Nanobody variants against a Variovorax DUF7227 protein

The target is a DUF7227 domain-containing protein from Variovorax, and the sequence used here may be a single domain of it. The site is made of two helical stretches and neighbouring loops, with several arginines around a group of nonpolar and small polar side chains. The binder is a nanobody (VHH). None of its variants has been made or assayed, so every structure and outcome here is a computed prediction.

Target sequence: MVRVSRNRKTGPIPVTTTSANSCPPTCGFKGNGCYAQSGPLAIHWKCVSEGRRGYSFDELLLEISTLRRHALWRHNQAGDLTPEAPGVIDGRKLTRLAMANRGRRGFTYTHYLPTPANRIAIRQANRLGFTVNLSAESLRQADEYLDHGVAPVVVVLPPSAVKATRTPAGRHVIVCPASTGNADCLNCGICQQRDRTSIVGFPAHGSGAKRVEAIFFKEVRP

Starting nanobody: QVQLVESGGGLVQAGGSLRLSCAASGFTDGIVLMNWFRRAPGKEREFVAAIRSEDGLLFYTDSVQGRFTISRDHAKNTVSLQMNSLRPEDTAVYYCAALYRSGDTLRMYWGQGTRVTVSA

Modelled complex:
């Protein structure tokens, strides 16, 4: 765990990083514009993925327990939830993580698909107060994810998207205030709100931005 | 002058039980976690169990889940580890440890350890 993030968007909160092996095979950004695969974060993530940095899962749970009560913190600046099999979240480990977070304000994002098994694990974590956001790759997928009713949703947006928009089903999408330089996660706190109905949009960066832009323009109504 | 003193180690046959105790003294407010760690011969110290002071939340490493139980007696300021269904691979020196917050500082205090030997 990094006790004070130096990331301008995240702000000075505790963050964690897990190995690339935690990412699901179906992650649309794996090798295709994943933010963690480029720049200084990619160097750190490679070290964690190769076991040169970081802690065991049990050590992570103990470190979460050292956070002050009500502390806002972000799980997985890079990486995703621990799997029990390819594409399947380890529900027991996620529940243990959520229990360690009790009394804190932890949040994360996942690219695991909300299959019936994954929905059970994700719903339980959110009920325990560890906010797991489903990461949608398109506005249409964001609508599908919200229809499950198990988690708040975030979505990638084209780099050109700087204003609030709506999904095809009419759901409100706000652009992450940290992406515009108006706030950081410490001051904002929106992604930790488990009961929110607004979708948070993140402008894409890096090599995958064209793919995101192509998908977005297919889905946005004139 | 904080001190942690373990007791209850010994020799036991596989499948048997032991209860370890840890007496904590010299601590004021600020204990975050009471822990048990162990070190097997030729290995690094590993986490076994913890109890969180603020709410009593329990933590166990996978290899002891369902066999070991950590508990705390607030009146006596002691922490205990009930070890059931012991296996030869549980053979180690067991350490009590307290994670203590003083002001802005977090520090781990260690006991001297108690030896547990599990014979086949």
């Amino acid at each position: 765990m990094v006790r004070v993030s130096r990331n301008r968007k995240t702000g000075p909160i505790p963050v964690t990083t897990t190995s690339a092996n935690s990412c699901p095979p179906t992650c649309g950004f794996k090798g295709n514009g994943c933010y963690a695969q480029s720049g200084p974060l990619a160097i750190h993530w490679k070290c964690v993925s190769e076991g040169r940095r970081g802690y065991s899962f049990d050590e992570l749970l103990l470190e979460i327990s050292t956070l002050r009560r009500h502390a806002l913190w972000r799980h997985n600046q890079a990486g995703d939830l621990t799997p029990e099999a390819p594409g399947v979240i380890d529900g027991r480990k996620l529940t243990r993580l959520a229990m360690a977070n009790r009394g804190r304000r932890g949040f994360t994002y996942t690219h695991y698909l909300p299959t019936p098994a994954n929905r059970i694990a994700i719903r339980q974590a959110n009920r325990l107060g560890f906010t797991v956001n489903l990461s949608a790759e398109s506005l249409r997928q964001a609508d599908e994810y919200l229809d499950h009713g198990v988690a708040p949703v975030v979505v990638v947006l084209p780099p050109s998207a700087v204003k609030a928009t709506r999904t095809p089903a009419g759901r409100h999408v706000i652009v992450c205030p940290a992406s515009t330089g108006n706030a950081d996660c410490l001051n904002c706190g929106i992604c930790q709100q488990r009961d929110r109905t607004s979708i948070v949009g993140f402008p894409a960066h890096g090599s995958g931005a064209k793919r995101v832009e192509a998908i977005f323009f297919k889905e946005v109504r004139p | 002058q904080v001190q942690l003193v373990e007791s209850g180690g010994g020799l036991v046959q596989a499948g048997g039980s032991l209860r370890l105790s840890c007496a904590a003294s010299g601590f004021t407010d600020g204990i975050v976690l009471m822990n048990w760690f162990r070190r097997a011969p030729g290995k690094e110290r590993e986490f076994v169990a913890a109890i969180r002071s603020e709410d009593g939340l329990l933590f166990y490493t996978d290899s002891v889940q369902g066999r070991f139980t950590i508990s705390r007696d607030h009146a006596k300021n002691t922490v205990s580890l009930q070890m059931n269904s012991l296996r030869p691979e549980d053979t180690a020196v067991y350490y009590c440890a307290a994670l203590y917050r003083s002001g802005d500082t977090l520090r781990m205090y260690w006991g001297q350890g108690t030896r547990v030997t599990v014979s086949a």

Residues are numbered sequentially along each chain, not by an antibody scheme. On the target, the site lies mainly within Asp58 to Arg69 and Arg92 to Arg104. Each mutant is built on, and compared with, the best design so far, called the reference. At first this is the starting nanobody.

Met108→Arg changes a CDR3 residue that has no stable contact with the target. The mutant ranks better and becomes the reference. The arginine forms no lasting contact either, so the modelled interface does not explain the gain.

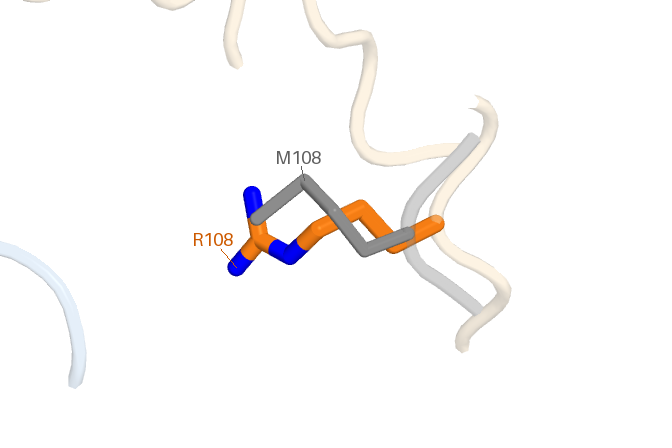
Met108→Arg, with the old side chain in gray and the new one in orange; target residues are blue in the close-ups, but none is near enough to appear here. In every panel, a dashed line is a polar contact in that particular model; some don't hold up in repeat predictions, and the text doesn't count them.

Phe59→Tyr in CDR2 is paired with Leu99→Ile in CDR3. In the reference, Phe59 rests against target Ala100 and Leu99 against target Thr66. Predicted affinity is essentially unchanged, and neither mutation is kept. Tyr59 lies against target Leu62, Ser65 and Ala100 and hydrogen bonds to Ser65, while Ile99 still meets Thr66. Target Ser65 also gains a contact with binder Arg52 and loses one with binder Leu33. The interface seems to rearrange around this serine without net benefit, though opposing effects of the two mutations cannot be excluded.

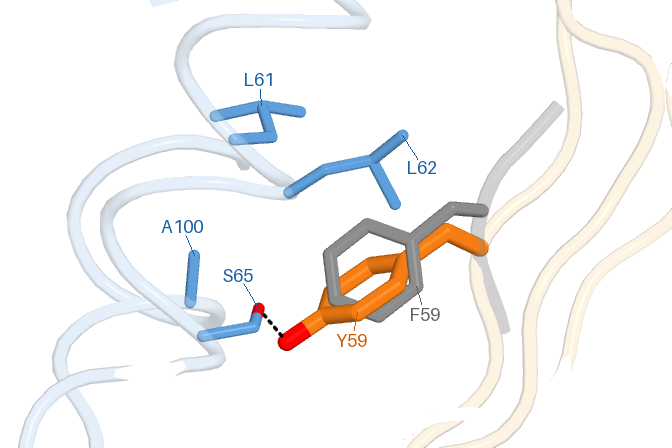
Phe59→Tyr, shown with target Leu61, Leu62, Ser65 and Ala100.

Asn35→Leu in CDR1 comes together with Leu99→Asp in CDR3. Asn35 only grazes target Leu62, and Leu99 sits against target Thr66. This mutant is far superior by the score, and both mutations are carried forward. Leu35 now packs against target Leu62, Asp99 hardly reaches Thr66, and binder Val32 picks up a contact with that threonine. A leucine is plausibly a better neighbour for the target's leucine than a polar amide, which is costly to shield from water. Neither mutation is examined alone, however, so the gain belongs to the pair.

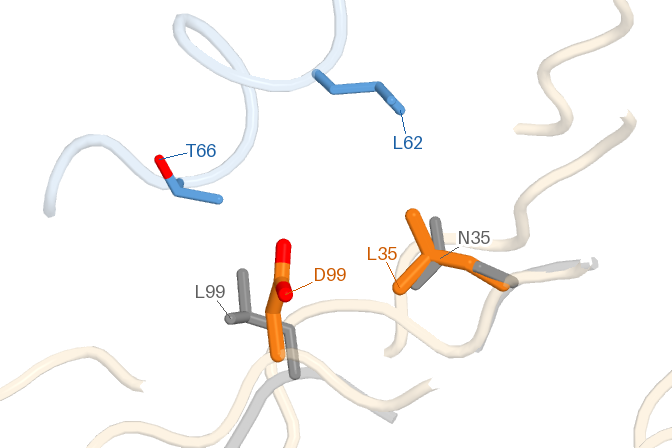
Leu99→Asp and Asn35→Leu, shown with target Leu62 and Thr66.

Glu54→Gln replaces a CDR2 acid with an amide of similar size. The glutamate lies along target Arg69 and forms salt bridges with both Arg69 and Arg104. Predicted affinity falls, and the reference keeps Glu54. The glutamine still touches target Arg69 and hydrogen bonds to Arg104 and the backbone of Arg102, but the salt bridges are gone. Elsewhere, binder Arg52 gains a hydrogen bond to target Ser65, while binder Tyr60 and Thr61 lose theirs to target Arg96 and Asp58. Neutral hydrogen bonds are probably a poor substitute for a negative charge among these arginines.

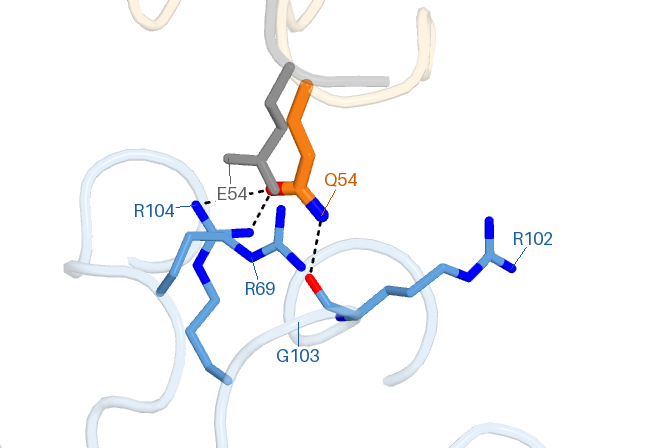
Glu54→Gln, shown with target Arg69, Arg102, Gly103 and Arg104.

Ser53→Gln in CDR2 is combined with Arg108→Met, which restores the starting residue in CDR3. Ser53 has no persistent target contact, and Arg108 in the current reference just brushes target Leu62. The mutant ranks worse and is set aside. Neither new residue holds a contact with the target. At target Ser65, binder Arg52 gains a hydrogen bond to the backbone, and binder Phe59 gains a contact as Leu33 loses one. The drop agrees with the earlier preference for arginine at position 108, but Gln53 may contribute, and the contacts offer no clear cause.

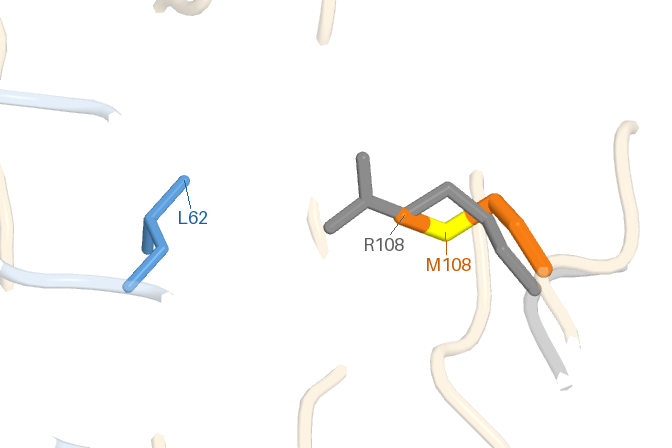
Arg108→Met, shown with target Leu62.

Leu57→Ile moves the branch point of a CDR2 side chain that leans on target Met99. The score does not separate the mutant from the reference, which stays as it is. Ile57 keeps the Met99 contact and also reaches target Arg102, and binder Arg52 and Phe59 add contacts with target Ser65. Either aliphatic residue appears adequate beside the methionine, and the extra contacts bring no evident advantage.

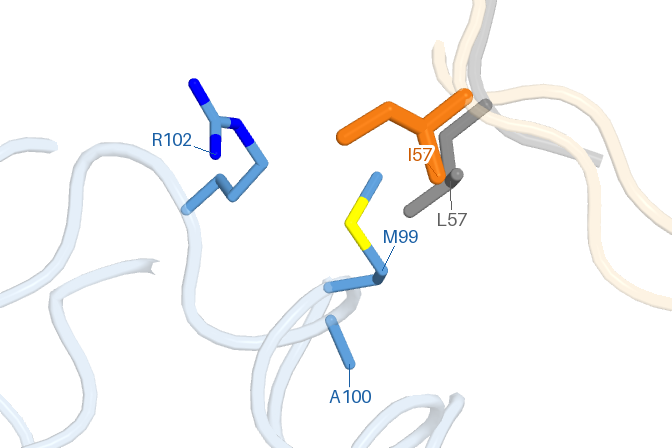
Leu57→Ile, shown with target Met99, Ala100 and Arg102.

Leu33→Ala shortens a CDR1 side chain that lies against target Leu62 and Ser65. Predicted affinity falls sharply, so Leu33 is retained. The alanine has no steady hold on the target, and new contacts from binder Arg52 and Phe59 to target Ser65 do not make up the difference. The likely reason is that a methyl group cannot cover the helix surface that the leucine buries.

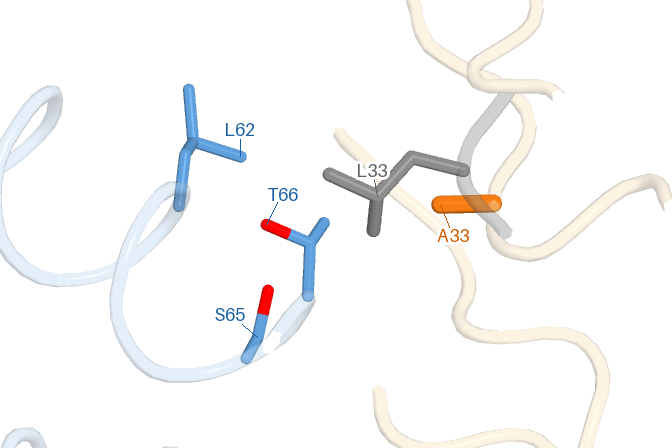
Leu33→Ala, shown with target Leu62, Ser65 and Thr66.

Glu54→Leu puts a nonpolar residue in place of the CDR2 glutamate that pairs with target Arg69 and Arg104. The result is inferior by the score and is not kept. Leu54 makes only glancing contact with target Arg69, Arg102 and Arg104. Binder Arg52 and Leu57 gain contacts nearby, but binder Val32, Leu35 and Phe47 lose theirs with target Thr66, Leu62 and Asp58, respectively. As with glutamine, the simplest reading is that this basic patch is left short of a negative partner.

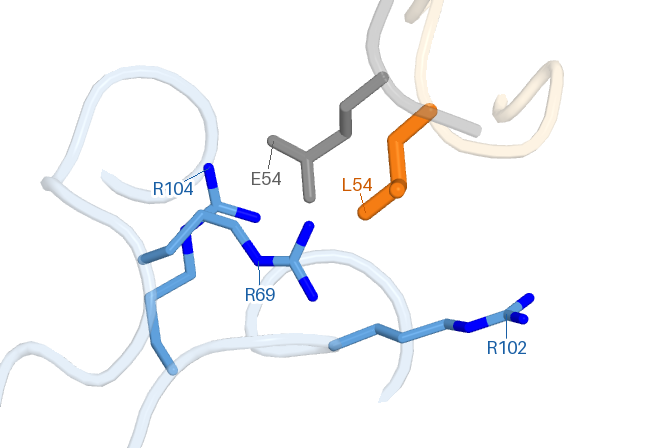
Glu54→Leu, shown with target Arg69, Arg102 and Arg104.

Val32→Leu enlarges a CDR1 residue that touches target Thr66. The mutant ranks about level with the reference, and valine stays. Leu32 meets the same threonine, while binder Arg52 gains packing and a hydrogen bond at target Ser65. The position seems to have room for another carbon without rewarding it.

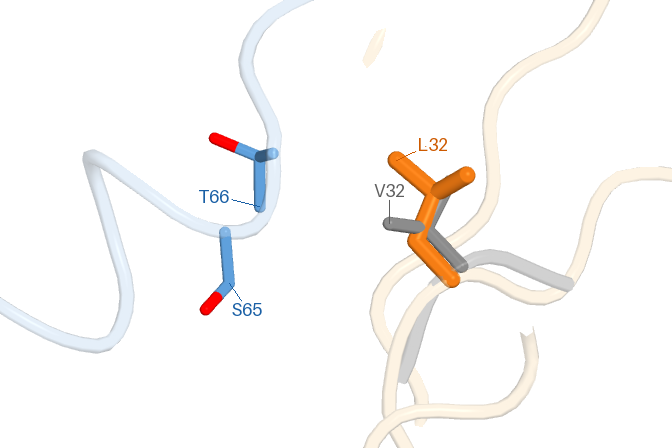
Val32→Leu, shown with target Ser65 and Thr66.

Val32→Ile in CDR1 is made together with Glu54→Asp in CDR2. The valine contacts target Thr66, and the glutamate rests on target Arg69 while pairing with both it and Arg104. Predicted affinity holds steady, leaving the reference in place. Ile32 keeps the threonine contact, and Asp54 keeps both salt bridges although it no longer packs against Arg69. Binder Arg52 again adds contacts with target Ser65. Set beside the glutamine and leucine mutants, this suggests that charge matters more than length at position 54, with the caveat that position 32 changes too.

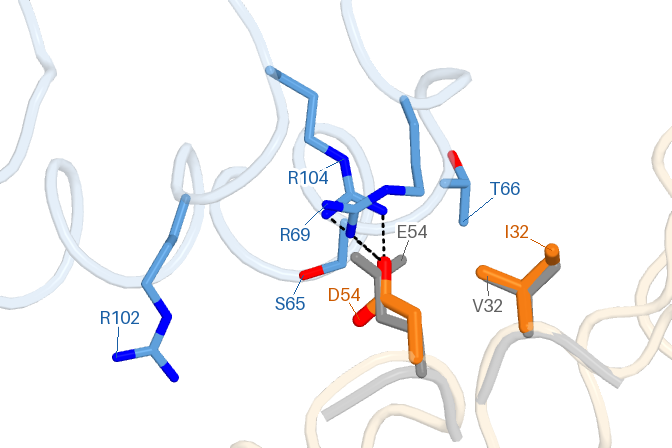
Glu54→Asp and Val32→Ile, shown with target Ser65, Thr66, Arg69, Arg102 and Arg104.

Arg52→Leu in CDR2 and Arg101→Gln in CDR3 replace two of the binder's positive charges. Arg52 hydrogen bonds to the backbone of target Met99 and Ala100, close to the like charges of target Arg102 and Arg104. Arg101 hydrogen bonds to the backbone of target Thr66 and lies against target Arg68, also a like charge. The double mutant ranks far worse and is dropped. It cannot be placed reliably on the target, so its contacts are unknown. The backbone hydrogen bonds may be worth more than any relief from repulsion, but this mutant cannot show which arginine matters.

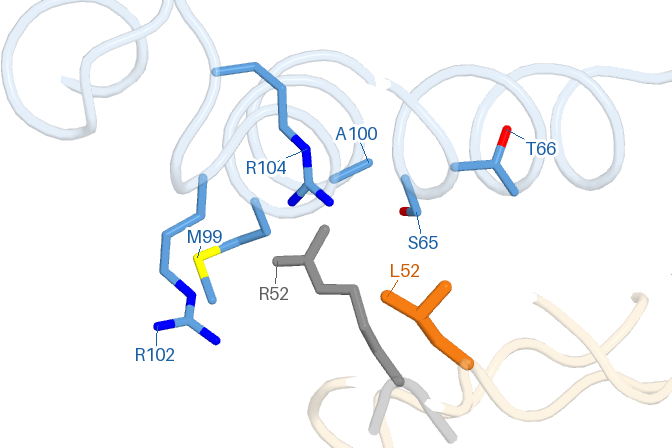
Arg52→Leu, shown with target Ser65, Thr66, Met99, Ala100, Arg102 and Arg104.

Gly103→Ser adds a side chain to a binder CDR3 residue whose backbone hydrogen bonds to target Arg68. The two designs are comparable by the score, and glycine remains. The serine has no regular contact with the target, which suggests that this particular hydrogen bond contributes little.

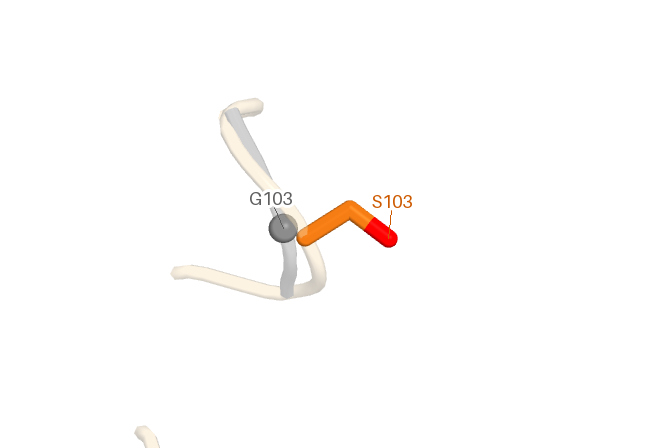
Binder Gly103→Ser, with no target residue near enough to be drawn.

Arg52→Ser changes only the CDR2 arginine that bonds to the backbone of target Met99 and Ala100. Predicted affinity falls steeply, and Arg52 is kept. The modelled complex is again too uncertain for contacts to be assigned. Serine is presumably too short to reach the target backbone, and the earlier leucine has no side-chain donor to offer it. Replacing Arg52 can therefore cause a large loss alone, despite its positively charged neighbours, while the share of binder Arg101 stays unresolved.

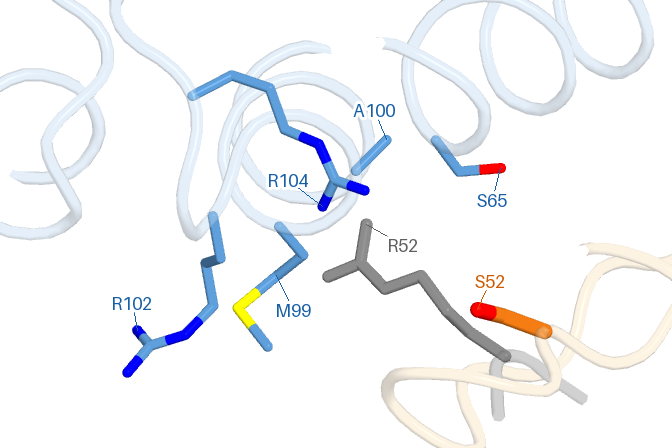
Arg52→Ser, shown with target Ser65, Met99, Ala100, Arg102 and Arg104.

Asp55→Ala replaces a CDR2 residue that forms a salt bridge with target Arg102. This mutant is far inferior by the score and is not carried forward. Ala55 makes no sustained contact with the target, and no other contact changes. The lost charge pair is thus the most likely cause.

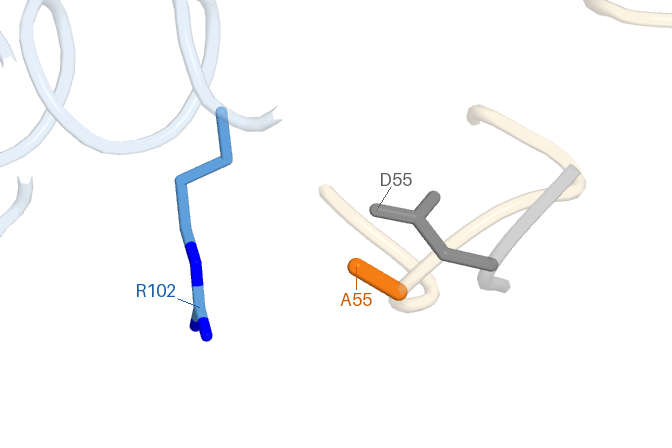
Asp55→Ala, shown with target Arg102.

Asp55→Thr swaps the same partner of target Arg102 for a neutral, polar residue. The mutant ranks far worse, and the aspartate stays. No dependable binding arrangement emerges, so the threonine's contacts cannot be described. Since neither alanine nor threonine substitutes, the carboxylate itself is probably needed, although a role in shaping the loop is also possible.

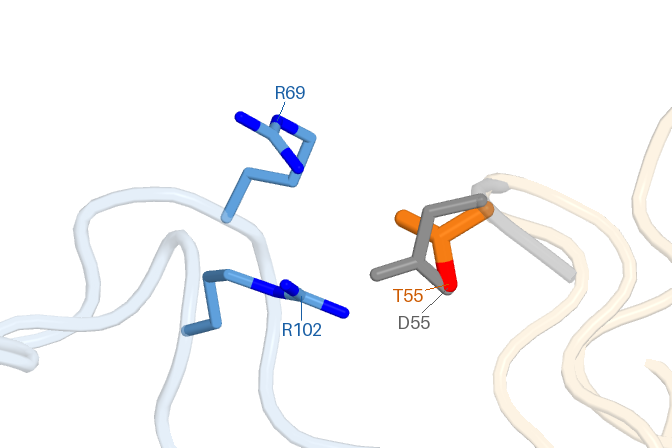
Asp55→Thr, laid onto the pose of the reference and shown with target Arg69 and Arg102.

Val32→Ile, now on its own, extends the CDR1 residue beside target Thr66 by one carbon. Predicted affinity is about the same, and the reference is unchanged. Ile32 maintains the threonine contact, and binder Arg52 gains a hydrogen bond to target Ser65. Valine, leucine and isoleucine appear interchangeable here. The result also makes it likelier that Glu54→Asp is neutral in the earlier double mutant.

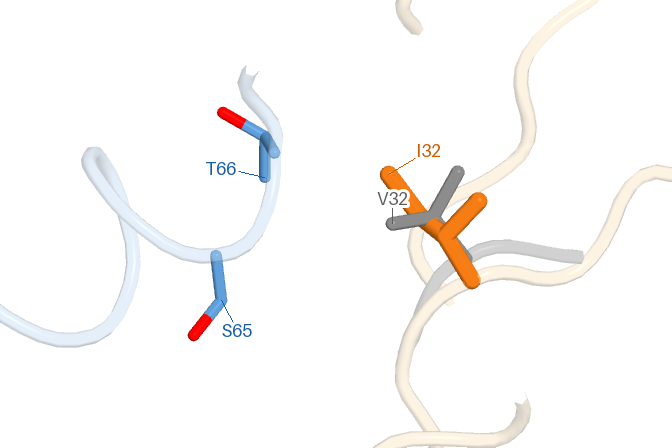
Val32→Ile, shown with target Ser65 and Thr66.

The best design overall carries Asn35→Leu, Leu99→Asp and Met108→Arg. It ranks far better than the starting nanobody, and its interface is predicted with confidence.

Final nanobody: QVQLVESGGGLVQAGGSLRLSCAASGFTDGIVLMLWFRRAPGKEREFVAAIRSEDGLLFYTDSVQGRFTISRDHAKNTVSLQMNSLRPEDTAVYYCAADYRSGDTLRRYWGQGTRVTVSA

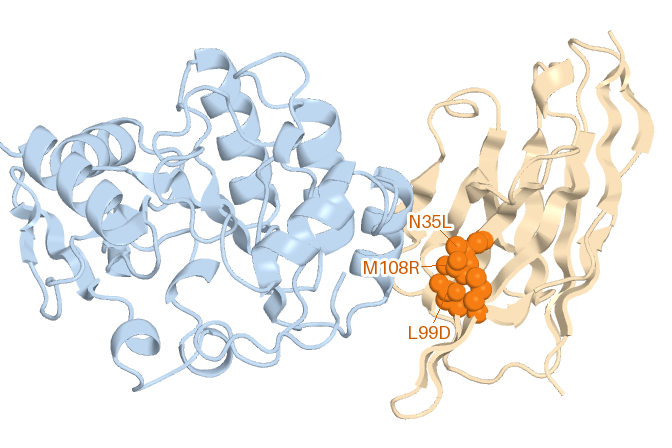
The final complex, with the target in pale blue, the binder in pale orange and the side chains that differ from the start as orange spheres.

Against this target, the predictions favor a CDR2 that brings acids to the loop arginines. Binder position 55 prefers aspartate opposite target Arg102, and position 54 takes glutamate, or apparently aspartate, opposite target Arg69 and Arg104. They also favor arginine at binder position 52, where it reaches the backbone of target Met99 and Ala100 even with like charges nearby.

On the helical surface, the predictions favor aliphatic side chains large enough to make contact. Binder Leu33 against target Leu62 and Ser65 is the clearest case. Binder Leu35 is favored together with Asp99, and arginine is preferred to methionine at position 108 for no reason visible in the contacts. Positions 32 and 57 tolerate similar aliphatic residues, and position 103 accepts serine. Binder Phe47, Tyr60, Thr61, Asp62, Asp104 and Leu106 also touch the target in the final model, but their importance is untested. The changes to avoid are neutralizing position 54 or 55, replacing Arg52 with a short or nonpolar residue, and trimming Leu33 to alanine.